Sequence edits to a nanobody directed at the RimP N-terminal domain-containing protein

The target was a bacterial ribosome maturation factor RimP N-terminal domain-containing protein.

Target sequence: MRINFKQKELIDELINTLIKKFPEVEFIDITESPEDSESLWINVTAPNDEDKEIELRAFASDKTTDILTDYGYHILVMPTRMRIPNCLLFGE

Starting nanobody, numbered sequentially rather than by an antibody scheme: QVQLVESGGGMVQPGGSLRLSCAASGFFFEYSEMHWVRRAPGKGPEWVSTISGYNNKTYYADSVKGRFTISRDNAKNTLYLQMNSLKPEDTALYYCAKFGPPSYRSRTDDFYWGQGTQVTVSS

Backbone model:
Amino acid sequence: MRINFKQKELIDELINTLIKKFPEVEFIDITESPEDSESLWINVTAPNDEDKEIELRAFASDKTTDILTDYGYHILVMPTRMRIPNCLLFGE
Amino acid sequence: QVQLVESGGGMVQPGGSLRLSCAASGFFFEYSEMHWVRRAPGKGPEWVSTISGYNNKTYYADSVKGRFTISRDNAKNTLYLQMNSLKPEDTALYYCAKFGPPSYRSRTDDFYWGQGTQVTVSS
Repeated sequence: MRINFKQKELIDELINTLIKKFPEVEFIDITESPEDSESLWINVTAPNDEDKEIELRAFASDKTTDILTDYGYHILVMPTRMRIPNCLLFGE
Repeated sequence: QVQLVESGGGMVQPGGSLRLSCAASGFFFEYSEMHWVRRAPGKGPEWVSTISGYNNKTYYADSVKGRFTISRDNAKNTLYLQMNSLKPEDTALYYCAKFGPPSYRSRTDDFYWGQGTQVTVSS
């Protein structure tokens, strides 16, 4: 599976913009949608504050709508409340 | 489908060096945070090192700092662990690992692991 050069430019700019506006948010990875391999998910951690998560989703939706309109690429930003096993990431 | 295949393990004397490789496929490797984890005989998993996907920032467990170096080659979809100044306590099965996709139903990340590559440090 591959991301073309233009998709990469748009994705990298979007990640950078998200992290700058929401510094508590961490980028995780990019995956294909399980139901549509042409849709890409930008996976990030969700802010702890519910109002901030709403702001993140609105901001991201505005940016990804522009990408769809301007370029035809289906990209979604997916905030999640990740559970990380301590023994794998922080030792025991 | 995610596949991770570790290689480069072997038997070395204390003070020796090995370079581990992890061939990755089935995901966007360049954007993925990648980890090395080890399991000594009869023990649980121990985190060794992490490299971020976006900005290639690196992190190490205190027990390996200054001796091990994590790196990646995004053109080859390959993760590396350079291990120097090896000690008997580094003897373990070494895995590369990544987070699975988040699930909105469970809100739990899964990890993907390879089968591992054995590192044995002994006289």

All structures and binding changes were computational predictions, not measurements.

The predicted affinity of p.Tyr54Ile, in CDR2, showed no appreciable departure from the parent sequence (the best design so far, initially the starting nanobody). Isoleucine still lay against target Ile15 and Phe27 but lacked tyrosine's contacts with target Asp12, including a hydrogen bond to its backbone. Hydrophobic contact therefore seemed to matter more here than that bond. The edit was not retained.

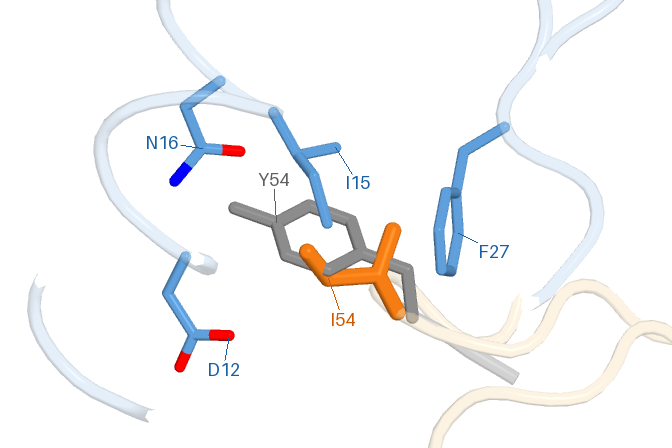
The p.Tyr54Ile edit (old side chain gray, new orange) with target Asp12, Ile15, Asn16 and Phe27 (blue). Here and below, any dashes link polar atoms that lie close in one sampled model; the text goes by what most predictions agree on, which may be fewer bonds.

All told, the CDR1 variant p.Phe28Lys was predicted to bind more weakly. The phenyl ring had contacted target Met1, Arg2, Ile3, Ile30, Thr31, Glu32 and Leu40. The variant could not be placed reliably, but a charge probably suited this partly hydrophobic patch poorly.

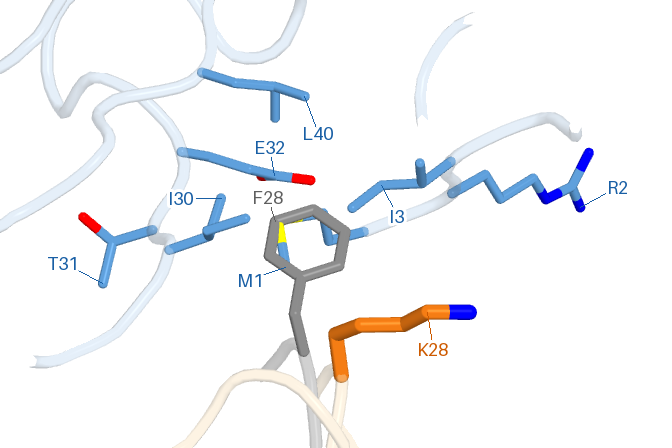
The p.Phe28Lys edit with target Met1, Ile3, Ile30 and Leu40.

Against the target, p.Glu30Trp in CDR1 was a predicted regression from the parent sequence. Glutamate had formed a salt bridge with target Lys8, which a bulky, neutral indole could not reproduce. That loss was a plausible cause, although no dependable structure emerged.

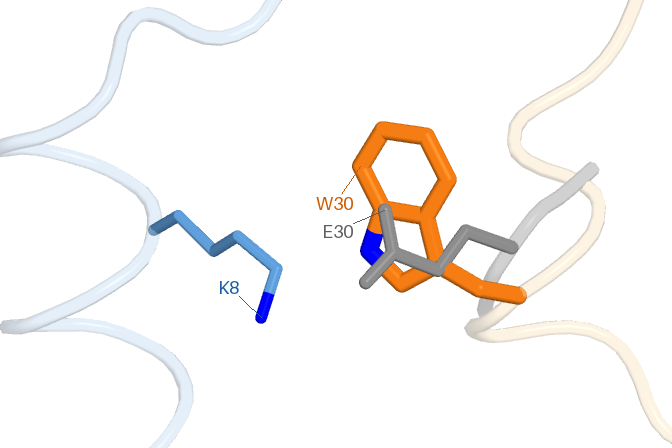
The p.Glu30Trp edit with target Lys8.

The computed change in binding for p.Tyr54Lys was a decrease, and the binder's placement became uncertain. Since isoleucine had been tolerated, the likely difficulty was bringing a charge beside the nonpolar target residues Ile15 and Phe27.

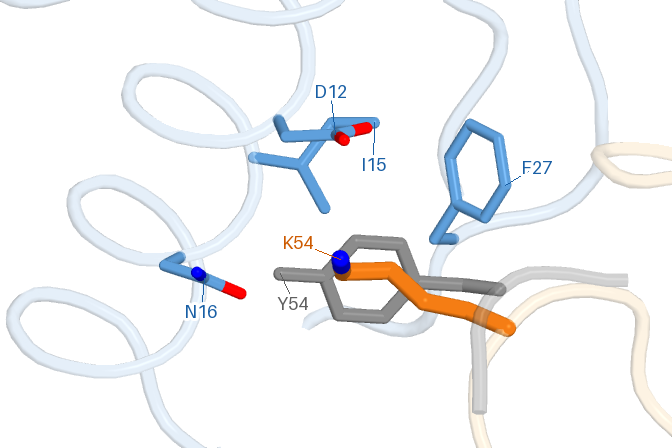
The p.Tyr54Lys edit with target Asp12, Ile15, Asn16 and Phe27.

Taken on its own, p.Glu33Thr in CDR1 appeared to favor binding strongly in the model. Glutamate had only grazed target Ile28. Threonine hydrogen-bonded to the backbone of target Phe27 and Ile28, paired its main chain with that of Ile28, and rested against target Ile28 and Phe90. Binder Tyr31 also gained a main-chain bond with target Ile30, while binder Phe99 and Pro102 met target Ile28 and Trp41, respectively. A short, beta-branched residue may have let the loop align with the target strand. This variant became the parent sequence.

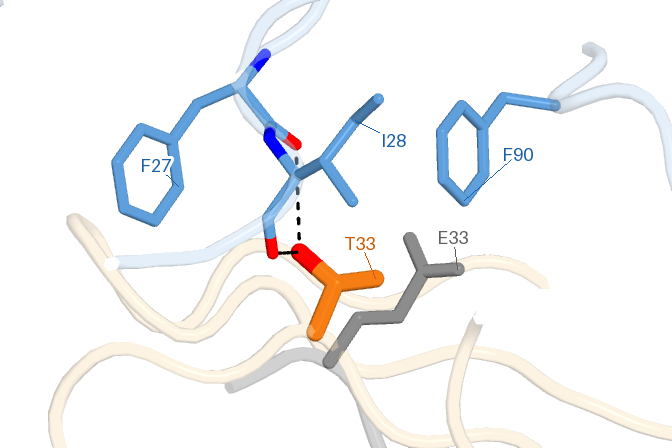
The p.Glu33Thr edit with target Phe27, Ile28 and Phe90.

When p.Thr33Gly and p.Tyr54Trp were introduced together, predicted binding declined. Tryptophan kept most of tyrosine's packing and hydrogen-bonded to target Asp12, whereas glycine scarcely reached target Ile28. Binder Tyr31 lost its hydrogen bonds with target Lys8 and Ile30. The contacts pointed toward the missing threonine, although neither edit was isolated.

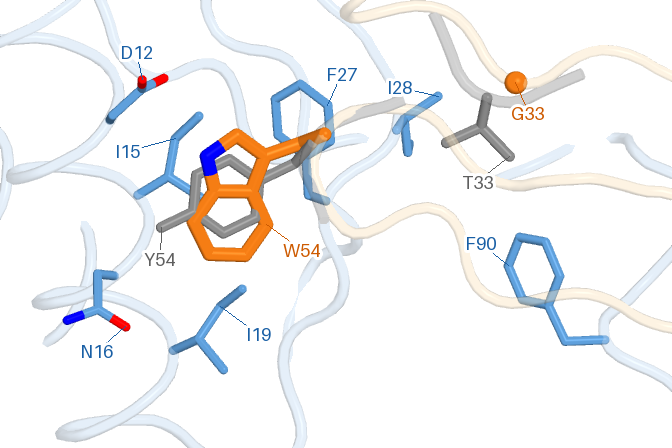
The p.Thr33Gly and p.Tyr54Trp edits with target Asp12, Ile15, Phe27 and Ile28.

The predicted affinity of p.Asp109Pro, in CDR3, fell below that of the parent sequence. Aspartate's salt bridge with target Arg83 gave way to proline contacts with target Thr80 and Met82. The loop found other partners too, but binder Phe99 left target Ile28 and binder Pro102 left target Trp41. The new packing apparently did not repay these losses.

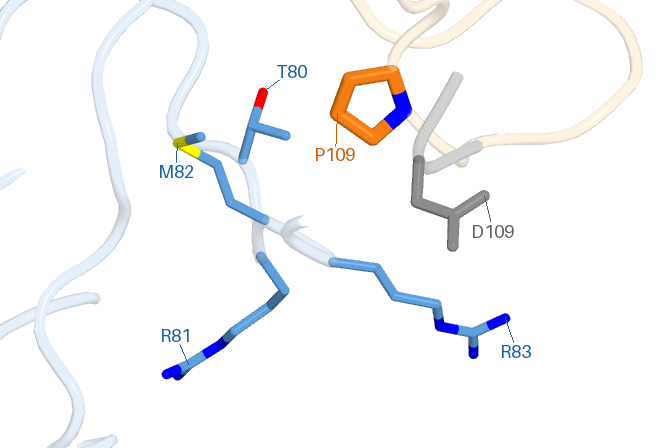
The p.Asp109Pro edit with target Thr80, Met82 and Arg83, the old binder superposed on the new pose.

Overall, the CDR1 variant p.Ser32Arg was expected to bind far more weakly. Serine had made only marginal contact with target Ile28 and Asp29. Arginine might in principle have paired with that aspartate, yet no credible complex was obtained, suggesting too little room for it.

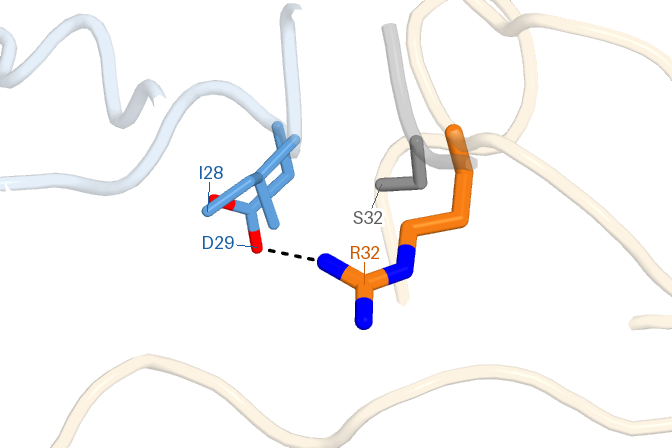
The p.Ser32Arg edit with target Ile28 and Asp29.

The combination of p.Ser32Val and p.Tyr104Lys was a large predicted regression, with no reliable bound arrangement. Binder Tyr104, in CDR3, had lacked a persistent target contact, whereas binder Ser32 bordered the target strand. Crowding by valine was thus plausible, but the edits' effects could not be separated.

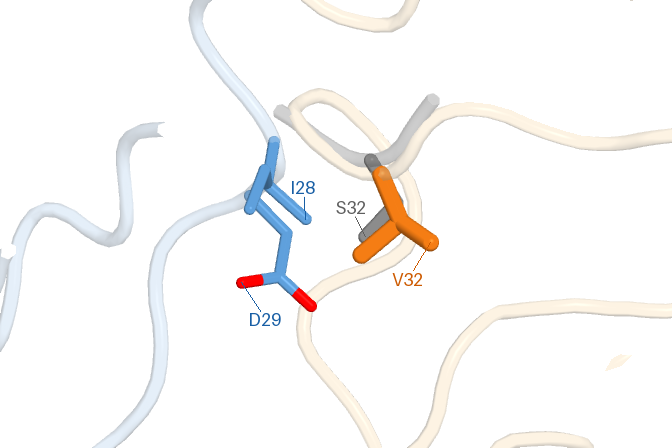
The p.Ser32Val edit with target Ile28 and Asp29.

For p.Asn56Gly in CDR2, the computed change in binding was negligible. Neither residue consistently touched the target. Nearby, binder Tyr54 exchanged its contacts with target Asp12 for hydrogen bonds to target Asn16, seemingly an even trade. The parent sequence was kept.

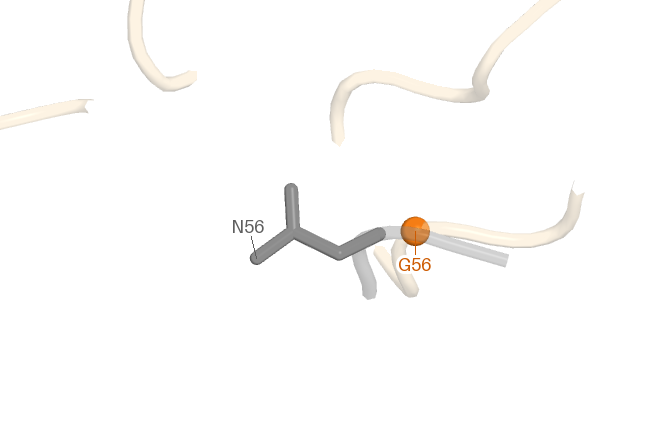
The p.Asn56Gly edit, with no target residue near enough to draw.

By itself, p.Ser32Phe appeared to disfavor modelled binding strongly. Serine's light contact with target Ile28 and Asp29 had no interpretable counterpart, because the variant's placement was unresolved. As with arginine, the result suggested that a position with few contacts could still be tightly limited in size.

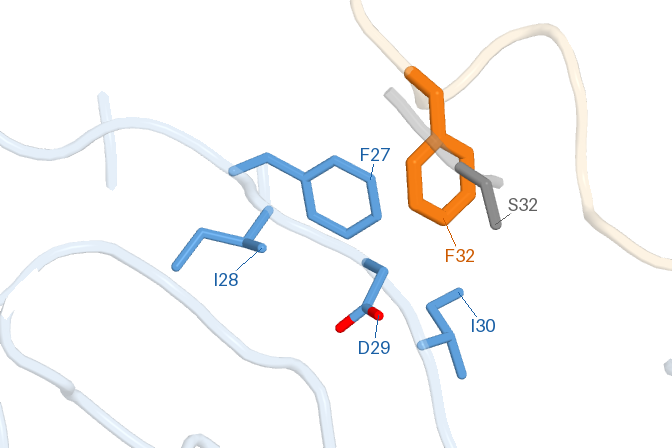
The p.Ser32Phe edit with target Phe27, Ile28, Asp29 and Ile30.

With p.Thr33Ser and p.Pro102Ala introduced into the parent sequence, predicted binding declined. Serine preserved the main-chain bond with target Ile28 but not threonine's other hydrogen bonds or packing, hinting that the methyl group helped seat the hydroxyl. In CDR3, alanine lost proline's contact with target Trp41. Either loss could have contributed.

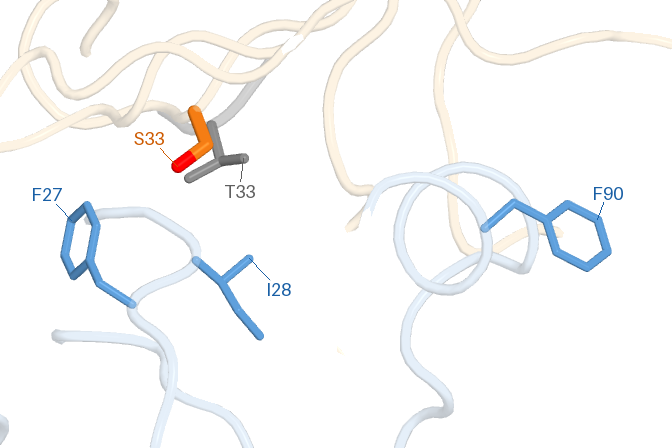
The p.Thr33Ser edit with target Phe27, Ile28 and Phe90.

The affinity computed for p.Ser32Leu with p.Tyr54Glu was lower than that of the parent sequence. The binder shifted, with leucine reaching target Phe27 and glutamate touching only target Ile19 in place of tyrosine's partners. Binder Phe28 moved from the target's N terminus to target Lys8 and Ile11. Bulk beside the strand, charge beside the hydrophobic surface, or both may have displaced the loops.

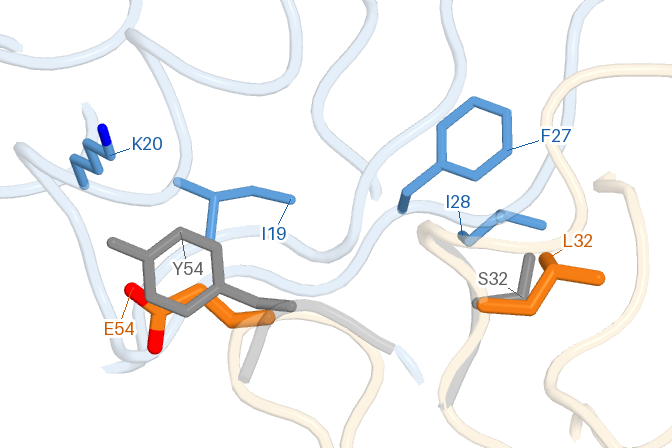
The p.Ser32Leu and p.Tyr54Glu edits with target Ile19, Lys20, Phe27 and Ile28, the old binder superposed on the new pose.

All told, the variant carrying p.Gly53Phe and p.Lys98Tyr was predicted to bind far more weakly, and it yielded no trustworthy complex. Binder Gly53 in CDR2 had just brushed target Phe27, where a ring might not fit. Binder Lys98 in CDR3 had formed a salt bridge with target Asp29, which tyrosine could not supply. Their separate costs remained unknown.

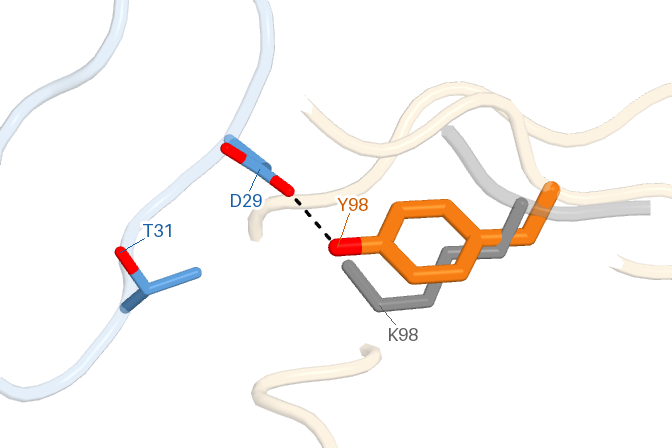
The p.Lys98Tyr edit with target Asp29 and Thr31.

Against the target, p.Phe28Leu with p.Asn55Arg was a large predicted improvement on the parent sequence. Leucine covered less of the patch than phenylalanine but retained target Met1, Ile3 and Ile30. In CDR2, asparagine had made no lasting contact, whereas arginine lay along target Ile19 and hydrogen-bonded to the backbone of target Pro23 and Val25, a role suited to its long chain and hydrogen-donating tip. Binder Gly53 gained a main-chain bond with target Phe27, while binder Tyr31 lost its own with target Ile30. The arginine contacts offered a possible explanation, but neither edit was tested alone. Both were carried forward.

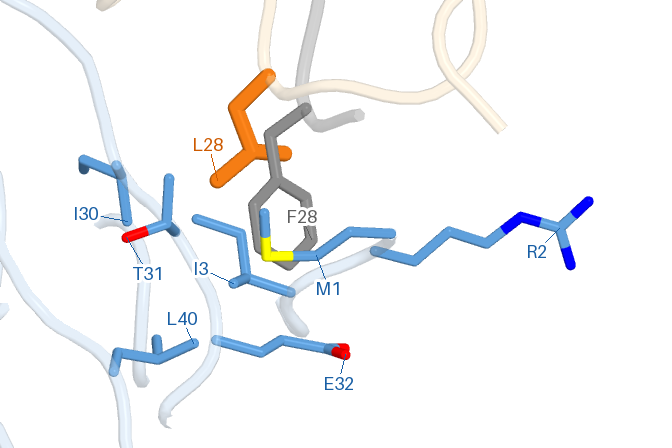
The p.Phe28Leu edit with target Met1, Ile3, Ile30 and Leu40.

The computed change in binding for p.Thr50Val, in CDR2, was a large decrease. Neither residue steadily contacted the target. Elsewhere, binder Leu28 lost target Met1 and binder Tyr31 lost target Ile11, although the latter regained its main-chain bond with target Ile30. These mixed changes did not explain why replacing a hydroxyl with a methyl cost so much.

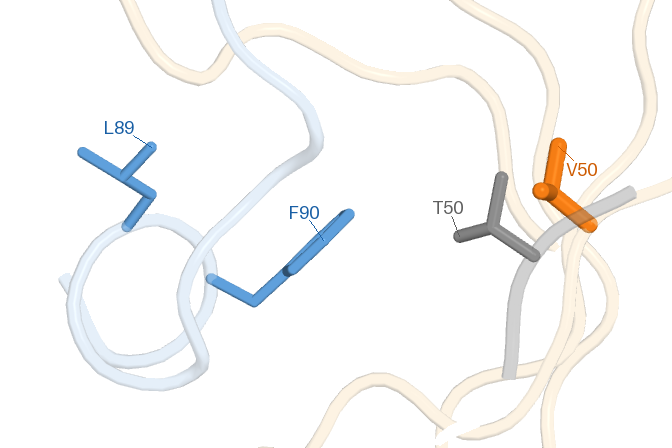
The p.Thr50Val edit with target Leu89 and Phe90.

The best design carried p.Phe28Leu, p.Glu33Thr and p.Asn55Arg. It was predicted to bind far better than the starting nanobody, through a confidently modelled interface.

Final sequence: QVQLVESGGGMVQPGGSLRLSCAASGFLFEYSTMHWVRRAPGKGPEWVSTISGYRNKTYYADSVKGRFTISRDNAKNTLYLQMNSLKPEDTALYYCAKFGPPSYRSRTDDFYWGQGTQVTVSS

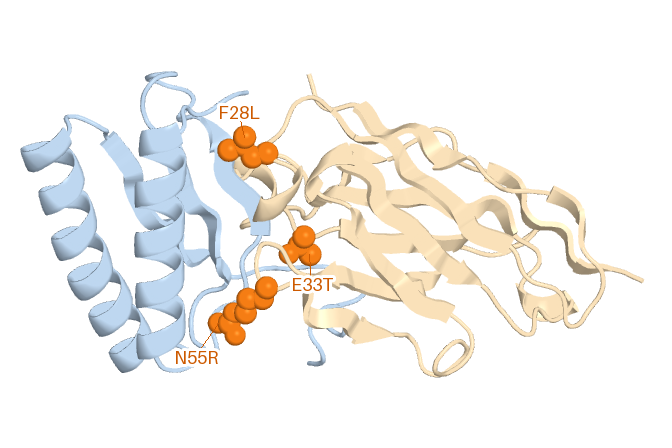
The final complex, with the target pale blue, the binder pale orange and the altered side chains as orange spheres.

The predictions favored a binder that hydrogen-bonded to the target backbone at Phe27 and Ile28 and covered the neighboring hydrophobic surface. On the binder, this meant threonine at 33, the clearest individual gain, beside a small serine at 32, with uncharged, hydrophobic side chains at 28 (leucine or phenylalanine) and 54 (tyrosine or isoleucine). In the best model, binder Tyr31 engaged the target helix, Gly53 paired with the target backbone, and Arg55 reached the target loop at Pro23 and Val25. Binder Glu30 formed a salt bridge with target Lys8, binder Lys57 with target Glu26, and binder Lys98 and Arg105 with target Asp29, while binder Phe99 and Pro102 added nonpolar packing.

The predictions disfavored larger residues at binder position 32, lysine at 28 or 54, tryptophan at 30, proline at 109 and valine at 50. Evidence against bulk at 53, glutamate at 54, and the loss of Lys98 or Pro102 came only from paired edits and was less certain.